The nanobody followed here covers a largely helical surface of a FAM13A-like protein from Boreoeutheria. The patch mixes hydrophobic and positively charged side chains, and it is bordered by a loop and the proline-rich N-terminus of the target sequence.

Target sequence: MPPPVVSLADCALFFCPWKPRRARAAGAAAAGRRAGSRPGEPRLFGVSLQELQQRGLAENGVPTAVRGVVEYLARHGLTQEGLFRVNGNMKVVEHLRMQMENGVHLQLGAQGEEQVRAAASLLKLFLRLLPERVIPASLQPRFLQLLQDRSNGVQETSLRDLLKELPDSHYSLLKYLCGFLTQVAANHVYNRMDIHNLATIFGPNFFQ

Starting nanobody (VHH): EVQLVESGGGLVQAGGSLRLSCVASGIASGFEYMAWYRQPPGNERDWVATIFLVNTYYADSVKGRFTVSRDNAKNTLYLQMNSLEPEDTATYYCWDYFDDIWGQGTLVTVSS

Here is the predicted structure of the unmutated complex.
């Protein structure tokens, strides 16, 4: 049976924050990071989606490392209770991040609850550290306006037009992740993560 | 804007094989969430197969004979069709789930 069809527009609106966010400390992790490809500099985290594409580290706008993590989660994590809600061990997450940064094959071969949690946390970390979030700050007010207008019967076509204003790499990654997250939500009977639960978690990761 | 172009159709004898290709032109999101449909002459479009990230799904009529796959580096979706039957005669279309985009189709004719 094919998975349920959910429009990209509906997915994007689920993740739009409807309340103002307070500024976050972000774990004080982002200071001093540089965009570049020099030896010893970050290659993947904290690097723009456009630059990752230009460096050949993305396929069709989706970073190759993100594909690896998402495919692992799609194979092994869809029935994990609390997927994305329960954080992975920070030492394991940091170890995986360093492996990715050093160009070493990501060692997600081991199966298990902690490995799944770490991979899920790694995906969230990648999104938080983007120099520009998947939904750029410049477009966020228009998404909020569409959310308000939708309560008044605004057509889905308007949201589709707004999504077309995303840079190509941002659009592609959003589509990729929305498809994956709808698959996670389709397994909510087992993982306890419906689309609204996921929106609470991913809203801050997609928006500023 | 994304355009999907199918190819690989043609005339084949019953029991034969064909591999269809679907290539995206323009800005593509990859082929993670795609489907193949077919339209037999004079009939409505029927679902054939779906690829949804790492999972594949097939209609009962093609299960075991058809295989969907993708090559993200080439931006190409494939449908490998084996053990073809005259009932498989149709125009085959690829479809992008989220953008709701159809290709123009490629005709497959299976002669008895």
């Amino acid at each position: 049976m094919p998975p349920p069809v959910v429009s990209l527009a509906d997915c994007a609106l689920f993740f739009c924050p409807w309340k103002p966010r307070r500024a976050r400390a972000a774990g004080a992790a982002a200071a001093g990071r540089r965009a570049g490809s020099r030896p010893g500099e970050p290659r993947l985290f904290g690097v723009s989606l456009q630059e990752l594409q230009q460096r050949g580290l993305a396929e069709n706008g989706v970073p190759t490392a993100v594909r690896g993590v998402v495919e692992y989660l799609a194979r092994h994590g869809l029935t994990q209770e609390g997927l994305f809600r329960v954080n992975g061990n920070m030492k394991v997450v940091e170890h995986l991040r360093m492996q990715m940064e050093n160009g070493v094959h990501l060692q997600l071969g081991a199966q298990g609850e902690e490995q799944v949690r770490a991979a899920a946390s790694l995906l969230k970390l990648f999104l938080r550290l983007l120099p520009e979030r998947v939904i750029p700050a410049s477009l966020q007010p228009r998404f909020l306006q569409l959310l308000q207008d939708r309560s008044n019967g605004v057509q889905e076509t308007s949201l589709r037009d707004l999504l077309k204003e995303l840079p190509d790499s941002h659009y592609s990654l959003l589509k990729y992740l929305c498809g994956f997250l709808t698959q996670v939500a389709a397994n909510h009977v087992y993982n306890r993560m419906d689309i609204h639960n996921l929106a609470t978690i991913f809203g801050p990761n997609f928006f500023q | 804007e994304v355009q999907l172009v199918e190819s690989g159709g043609g005339l084949v004898q019953a029991g034969g094989s064909l591999r269809l290709s679907c290539v995206a032109s323009g800005i593509a999101s990859g082929f993670e969430y795609m489907a193949w449909y077919r339209q037999p002459p004079g009939n409505e479009r029927d679902w054939v197969a779906t690829i949804f990230l790492v999972n594949t799904y097939y209609a009962d009529s093609v299960k075991g004979r058809f295989t969907v796959s993708r090559d993200n580096a080439k931006n190409t979706l494939y449908l490998q069709m084996n053990s073809l039957e005259p009932e498989d005669t149709a125009t085959y279309y690829c479809w992008d789930y989220f953008d709701d985009i159809w290709g123009q189709g490629t005709l497959v004719t299976v002669s008895s």

Residues are numbered sequentially along each chain, not by an antibody scheme. None of these binders has been made or assayed, so every structure and every effect on binding is a prediction. Each step mutates the incumbent, the best design so far, and is judged against it.

## Step 1: Tyr57Trp and Asp96Ala

Tyr57Trp in CDR2, paired with Asp96Ala in CDR3, underperforms the starting design in silico by a wide margin. Tyr57 normally rests against the target's Pro3, and Asp96 forms a salt bridge with the target's Lys175. The variant has no reliable binding pose. Alanine cannot pair with lysine, and tryptophan may be too bulky, but either could be responsible. The starting design stays.

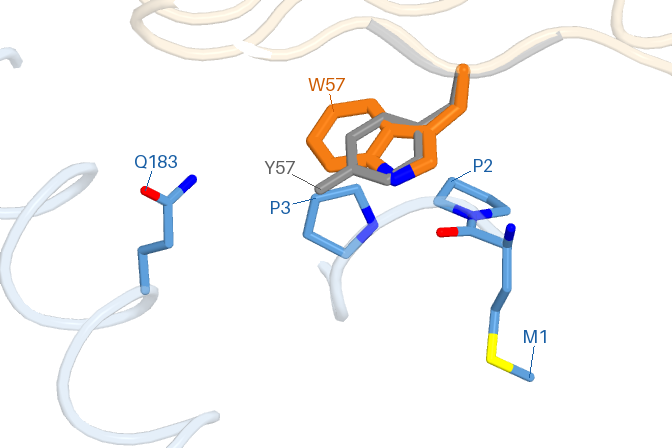
Tyr57Trp, laid onto the earlier pose near target Met1, Pro2, Pro3 and Gln183, with the old side chain gray, the new one orange and target residues blue. Dashes in these pictures mark polar contacts in a single prediction; some don't hold up in repeat predictions, and the text doesn't count them.

## Step 2: Ala28Pro and Tyr57Lys

Combining Ala28Pro in CDR1 with Tyr57Lys also underperforms heavily in silico. Ala28 only grazes the target's Asn60 and Ser172, but proline restricts the backbone and could reshape the loop. Lysine takes away the aromatic ring that lay against target Pro3. The variant cannot be placed with confidence, and both mutations are dropped.

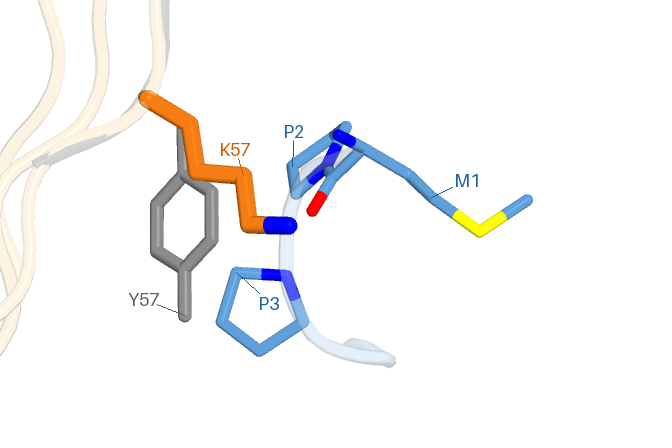
Tyr57Lys, laid onto the earlier pose beside target Met1, Pro2 and Pro3.

## Step 3: Ser29Asn and Phe52Leu

With Ser29Asn in CDR1 and Phe52Leu in CDR2, the design outperforms the incumbent in silico. Ser29 hydrogen-bonded to target Lys175. The larger Asn29 bonds to Ser172 instead and lies against Tyr171, Ser172 and Lys175. Leu52 keeps phenylalanine's packing on target Pro3 and Gln183, though its backbone hydrogen bond to Gln183 is lost.

Elsewhere, binder Trp47 reaches Pro3, Asn55 bonds to the backbone of target Ala74, and Phe98 trades target Gly179 for Cys11. The gain may reflect this broader resettling. Both mutations are carried forward.

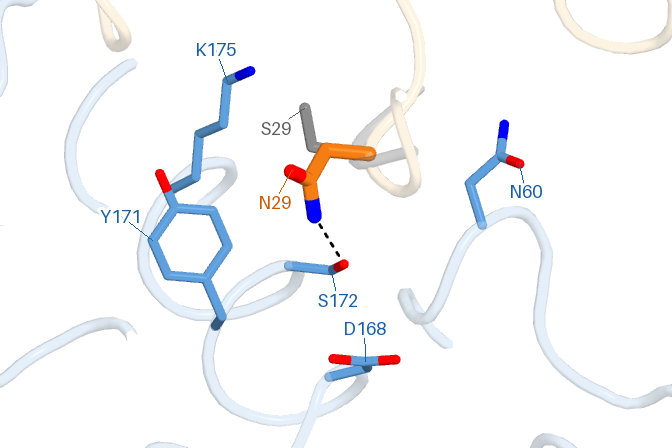
Ser29Asn among target Asn60, Asp168, Tyr171, Ser172 and Lys175.

## Step 4: Tyr97Leu and Asp99Gln

The CDR3 pair Tyr97Leu and Asp99Gln underperforms in silico. Tyr97 packed against target Val5, which leucine only brushes. Asp99 made salt bridges with target Arg160 and Lys175, along with hydrogen bonds to Arg160 and Tyr171, whereas neutral glutamine hardly engages them. Binder Asn29 also stops packing against Ser172. Lost charge pairing and looser packing are both plausible causes, and the incumbent stands.

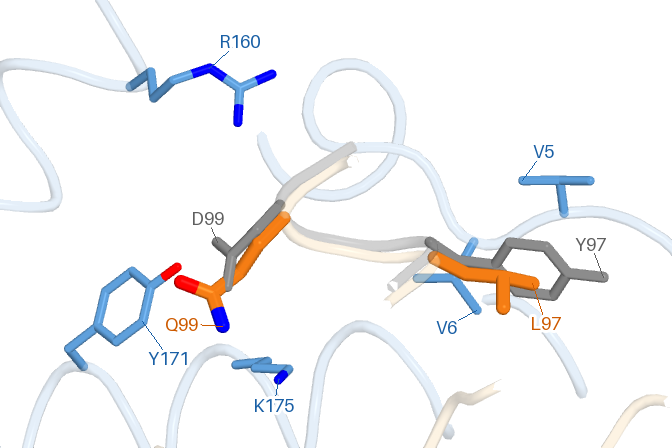
Asp99Gln and Tyr97Leu with target Val5, Val6, Arg160, Tyr171 and Lys175.

## Step 5: Tyr33Gln and Asp96Trp

Tyr33Gln in CDR1, made together with Asp96Trp, underperforms severely in silico. Tyr33 lies against target Tyr176 and Gly179 and hydrogen-bonds to the backbone of Tyr176 and Phe180. Glutamine lacks its ring and reach, while tryptophan cannot replace Asp96's salt bridge to Lys175. No dependable pose emerges to show which matters more, and neither is kept.

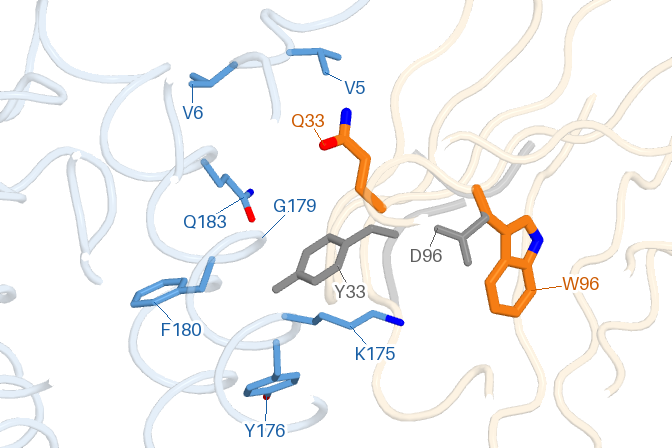
Tyr33Gln and Asp96Trp near target Val5, Val6, Lys175, Tyr176, Gly179 and Phe180.

## Step 6: Asn29Tyr and Gly30Asn

The neighboring CDR1 mutations Asn29Tyr and Gly30Asn outperform the incumbent in silico. Position 29 gives up its contacts with target Tyr171, Ser172 and Lys175, and its backbone now hydrogen-bonds to Asn60 in the target loop. Gly30 made only glancing contact, but Asn30 packs against Asn60 and hydrogen-bonds to that residue's backbone and to target Arg67. Binder Phe98 also picks up target Ser7.

An amide can both donate and accept hydrogen bonds, which probably suits this polar edge, although the credit belongs to the pair. Both mutations enter the incumbent.

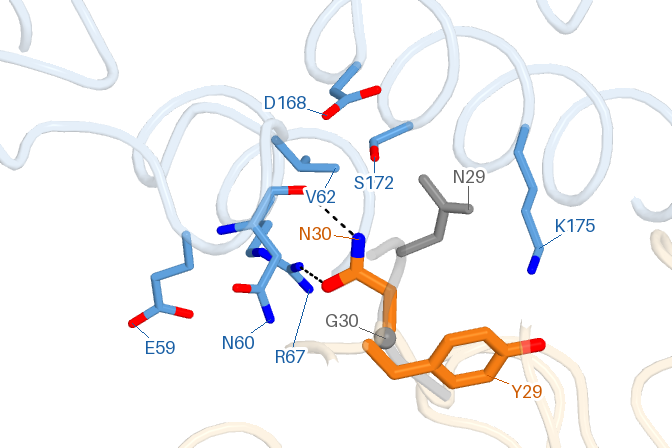
Asn29Tyr and Gly30Asn with target Glu59, Asn60, Arg67, Ser172 and Lys175.

## Step 7: Tyr29Ser and Tyr33Leu

In silico, Tyr29Ser with Tyr33Leu underperforms by a long way. Tyr29 bonded to target Asn60 through its backbone, which serine could in principle still do. Leucine, however, can reproduce neither Tyr33's flat ring against target Lys175, Tyr176 and Gly179 nor its side-chain hydrogen bonding. That makes position 33 the likelier culprit, but the pose is too uncertain to confirm it. Both tyrosines stay.

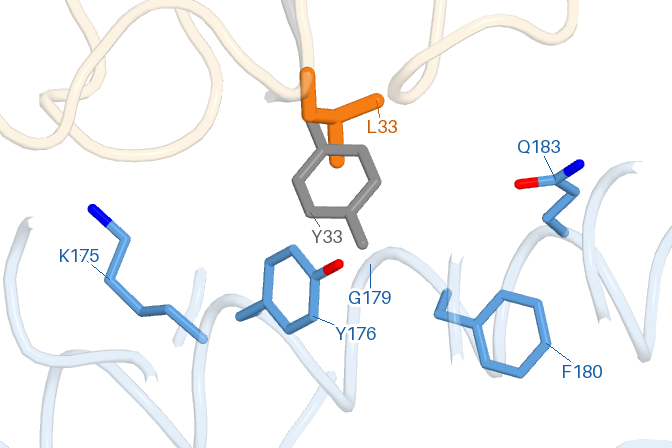
Tyr33Leu beside target Lys175, Tyr176, Gly179, Phe180 and Gln183.

## Step 8: Glu32Thr and Leu53Tyr

A variant carrying Glu32Thr in CDR1 and Leu53Tyr in CDR2 greatly underperforms in silico. Glu32 formed a salt bridge with target Arg67 and packed on Tyr176, while Leu53 nestled against Tyr176 and Phe180. Threonine removes the charge, and tyrosine may crowd the aromatic patch. The model finds no convincing pose, and the pair is discarded.

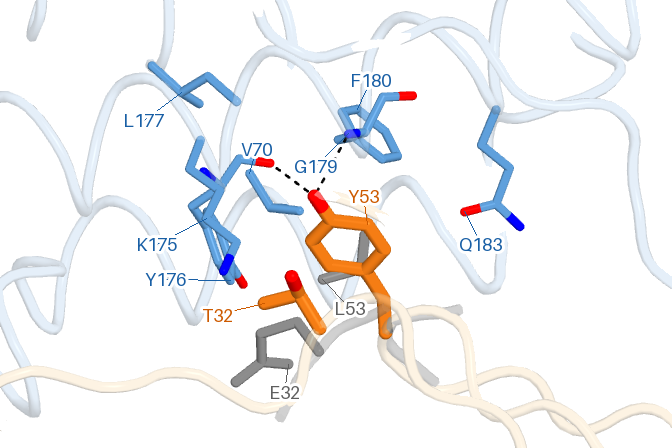
Leu53Tyr and Glu32Thr near target Val70, Lys175, Tyr176, Gly179 and Phe180.

## Step 9: Tyr33Phe

On its own, Tyr33Phe underperforms in silico. The ring still packs against target Lys175, Tyr176 and Gly179, but the hydrogen bonds to the backbone of Tyr176 and Phe180 disappear. Because only a hydroxyl has been removed, this step gives good evidence that the hydroxyl contributes to predicted binding. Tyr33 is retained.

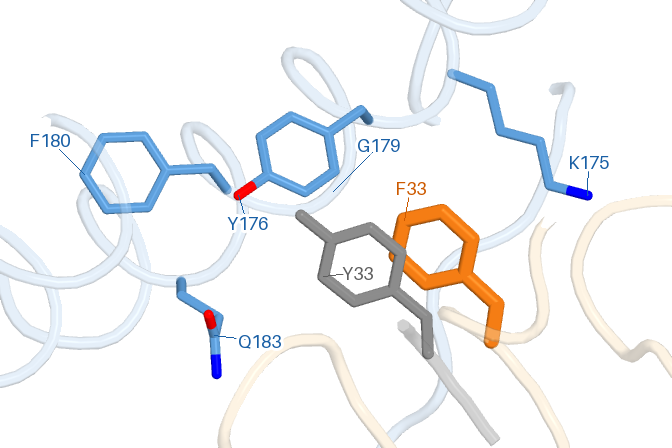
Tyr33Phe with target Lys175, Tyr176, Gly179, Phe180 and Gln183.

## Step 10: Asn30Asp and Asp99Gln

Asn30Asp plus Asp99Gln underperforms sharply in silico. Asp30 gains a salt bridge with target Arg67 and hydrogen-bonds to Asn60, but it loses the bond to Asn60's backbone and sits near the like-charged Glu59. Gln99 makes no lasting contact where aspartate held target Tyr171 and Lys175. Binder Tyr29 also lets go of Asn60, and Phe98 of Ser7.

The new salt bridge apparently cannot offset the nearby repulsion and the lost contacts. The incumbent is unchanged.

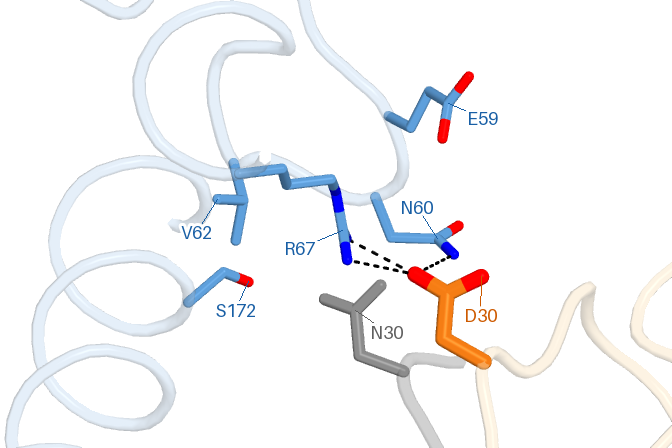
Asn30Asp among target Glu59, Asn60, Val62, Arg67 and Ser172.

## Step 11: Tyr33Asn and Leu53Lys

Introducing Tyr33Asn and Leu53Lys gives a design that underperforms drastically in silico. Asparagine is probably too short to reach the target backbone that Tyr33 bonded to, and lysine brings a charge to Leu53's hydrophobic site on target Tyr176 and Phe180. These explanations rest on chemistry alone, since no trustworthy pose is obtained. Neither mutation goes forward.

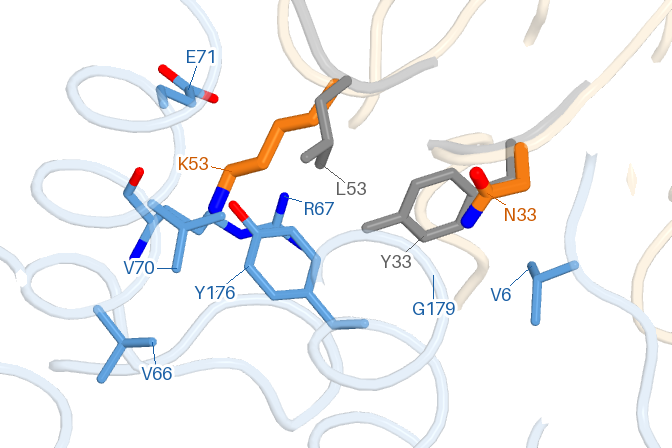
Tyr33Asn and Leu53Lys, laid onto the earlier pose near target Arg67, Val70, Glu71, Tyr176 and Gly179.

## Step 12: Asp99Gly

The single mutation Asp99Gly underperforms in silico. The salt bridge to target Lys175 and the hydrogen bond to Tyr171 vanish, leaving only a faint touch on Arg160. Binder Tyr29 loses its bond to Asn60, and Phe98 its contact with Val6. Glycine may also loosen the loop, but the result fits both Asp99Gln variants in suggesting that this site favors a carboxylate. Asp99 stays.

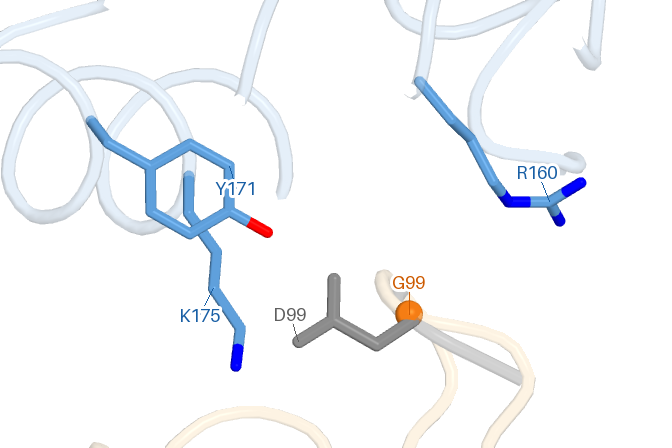
Asp99Gly facing target Arg160, Tyr171 and Lys175.

## Step 13: Ala28Ser and Asp96Tyr

Together, Ala28Ser and Asp96Tyr underperform in silico. Position 28 moves from target Asn60 to Tyr171, and its backbone bonds to Lys175. Tyr96 replaces the salt bridge to Lys175 with a hydrogen bond. Binder Leu53 gains target Val70 and Phe98 gains Gly179, but Tyr29 and Asn30 lose hydrogen bonds to Asn60, and Asn30 its bond to Arg67.

The new contacts seem a poor exchange for the charge pair and CDR1's hold on the target loop. Both mutations are set aside.

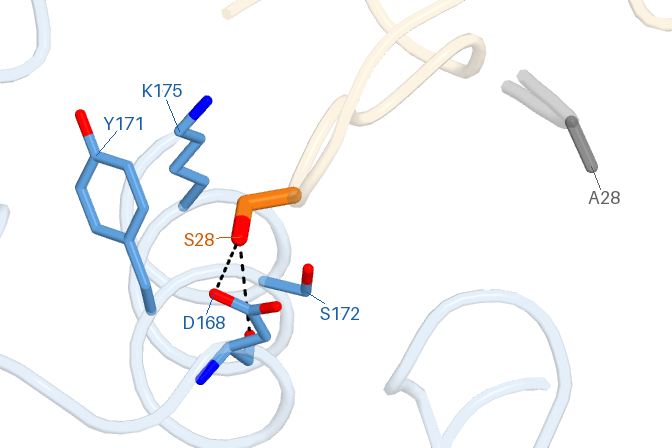
Ala28Ser, with the old binder laid onto the new pose, near target Asp168, Tyr171, Ser172 and Lys175.

## Step 14: Glu32Asp

Glu32Asp, made alone, outperforms the incumbent in silico. Aspartate keeps both the salt bridge to target Arg67 and the packing on Tyr176. Binder Asn30 loses its hydrogen bond to Arg67, and Phe98 its contact with Ser7, so the contacts do not explain the gain. One possibility is that the shorter side chain gives up less freedom when it pairs with arginine. Asp32 joins the incumbent.

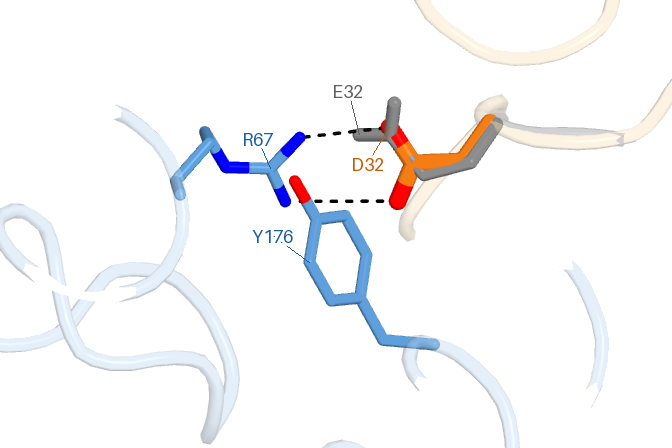
Glu32Asp with target Arg67 and Tyr176.

## Step 15: Leu53Gly and Tyr97Arg

Leu53Gly combined with Tyr97Arg underperforms in silico, and the gap is large. Glycine removes the side chain that met target Tyr176 and Phe180, while arginine puts a charge where Tyr97 covered Val5 and Val6. Both plausibly disrupt hydrophobic packing, but the variant has no well-defined pose to inspect. The incumbent holds.

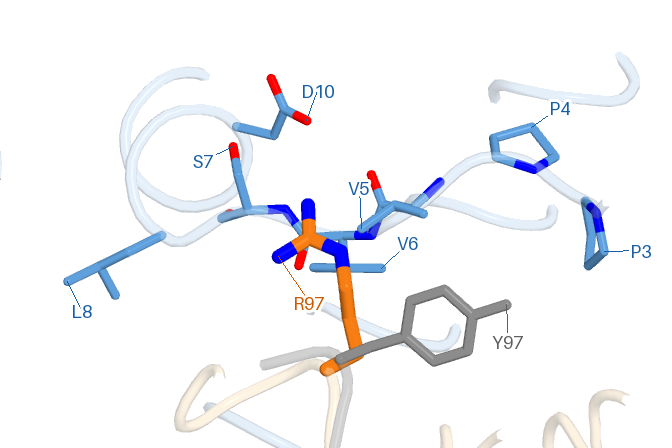
Tyr97Arg, laid onto the earlier pose along target Pro3, Pro4, Val5, Val6, Ser7 and Leu8.

## The resulting design and what the target favors

The best design is the one from step 14, which differs from the start by Ser29Tyr, Gly30Asn, Glu32Asp and Phe52Leu. It far outperforms the starting nanobody in silico, and its interface is modelled with confidence.

Final sequence: EVQLVESGGGLVQAGGSLRLSCVASGIAYNFDYMAWYRQPPGNERDWVATILLVNTYYADSVKGRFTVSRDNAKNTLYLQMNSLEPEDTATYYCWDYFDDIWGQGTLVTVSS

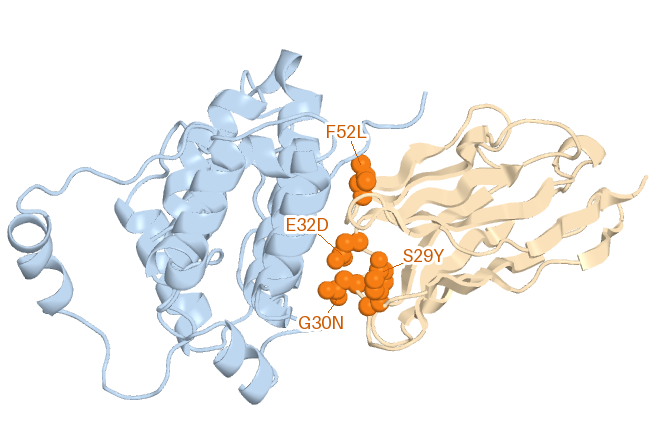
The final complex, with the target pale blue, the binder pale orange and the side chains that differ from the start as orange spheres.

The predictions favor a tyrosine at binder position 33, with its ring against target Tyr176 and Gly179 and its hydroxyl available to the helix backbone. They also favor acidic side chains facing the target's positive charges: Asp32 at Arg67, and Asp96 and Asp99 at Lys175. The evidence is direct for positions 32 and 99, while position 96 was only changed alongside other mutations. At the target's Asn60 loop, neutral Asn30 appears preferable to an acid that approaches Glu59.

Around these polar contacts, the favored design supplies hydrophobic packing. Leu53 meets target Tyr176 and Phe180, while Trp47, Leu52 and Tyr57 gather around Pro3. Tyr97 covers target Val5 and Val6, and Phe98 reaches Leu8 and Cys11.

The predictions argue against removing Tyr33's hydroxyl or neutralizing the acids. Less certainly, since these changes came in pairs, they also discourage greatly resizing Leu53 or putting positive charge at the packing positions 53, 57 and 97.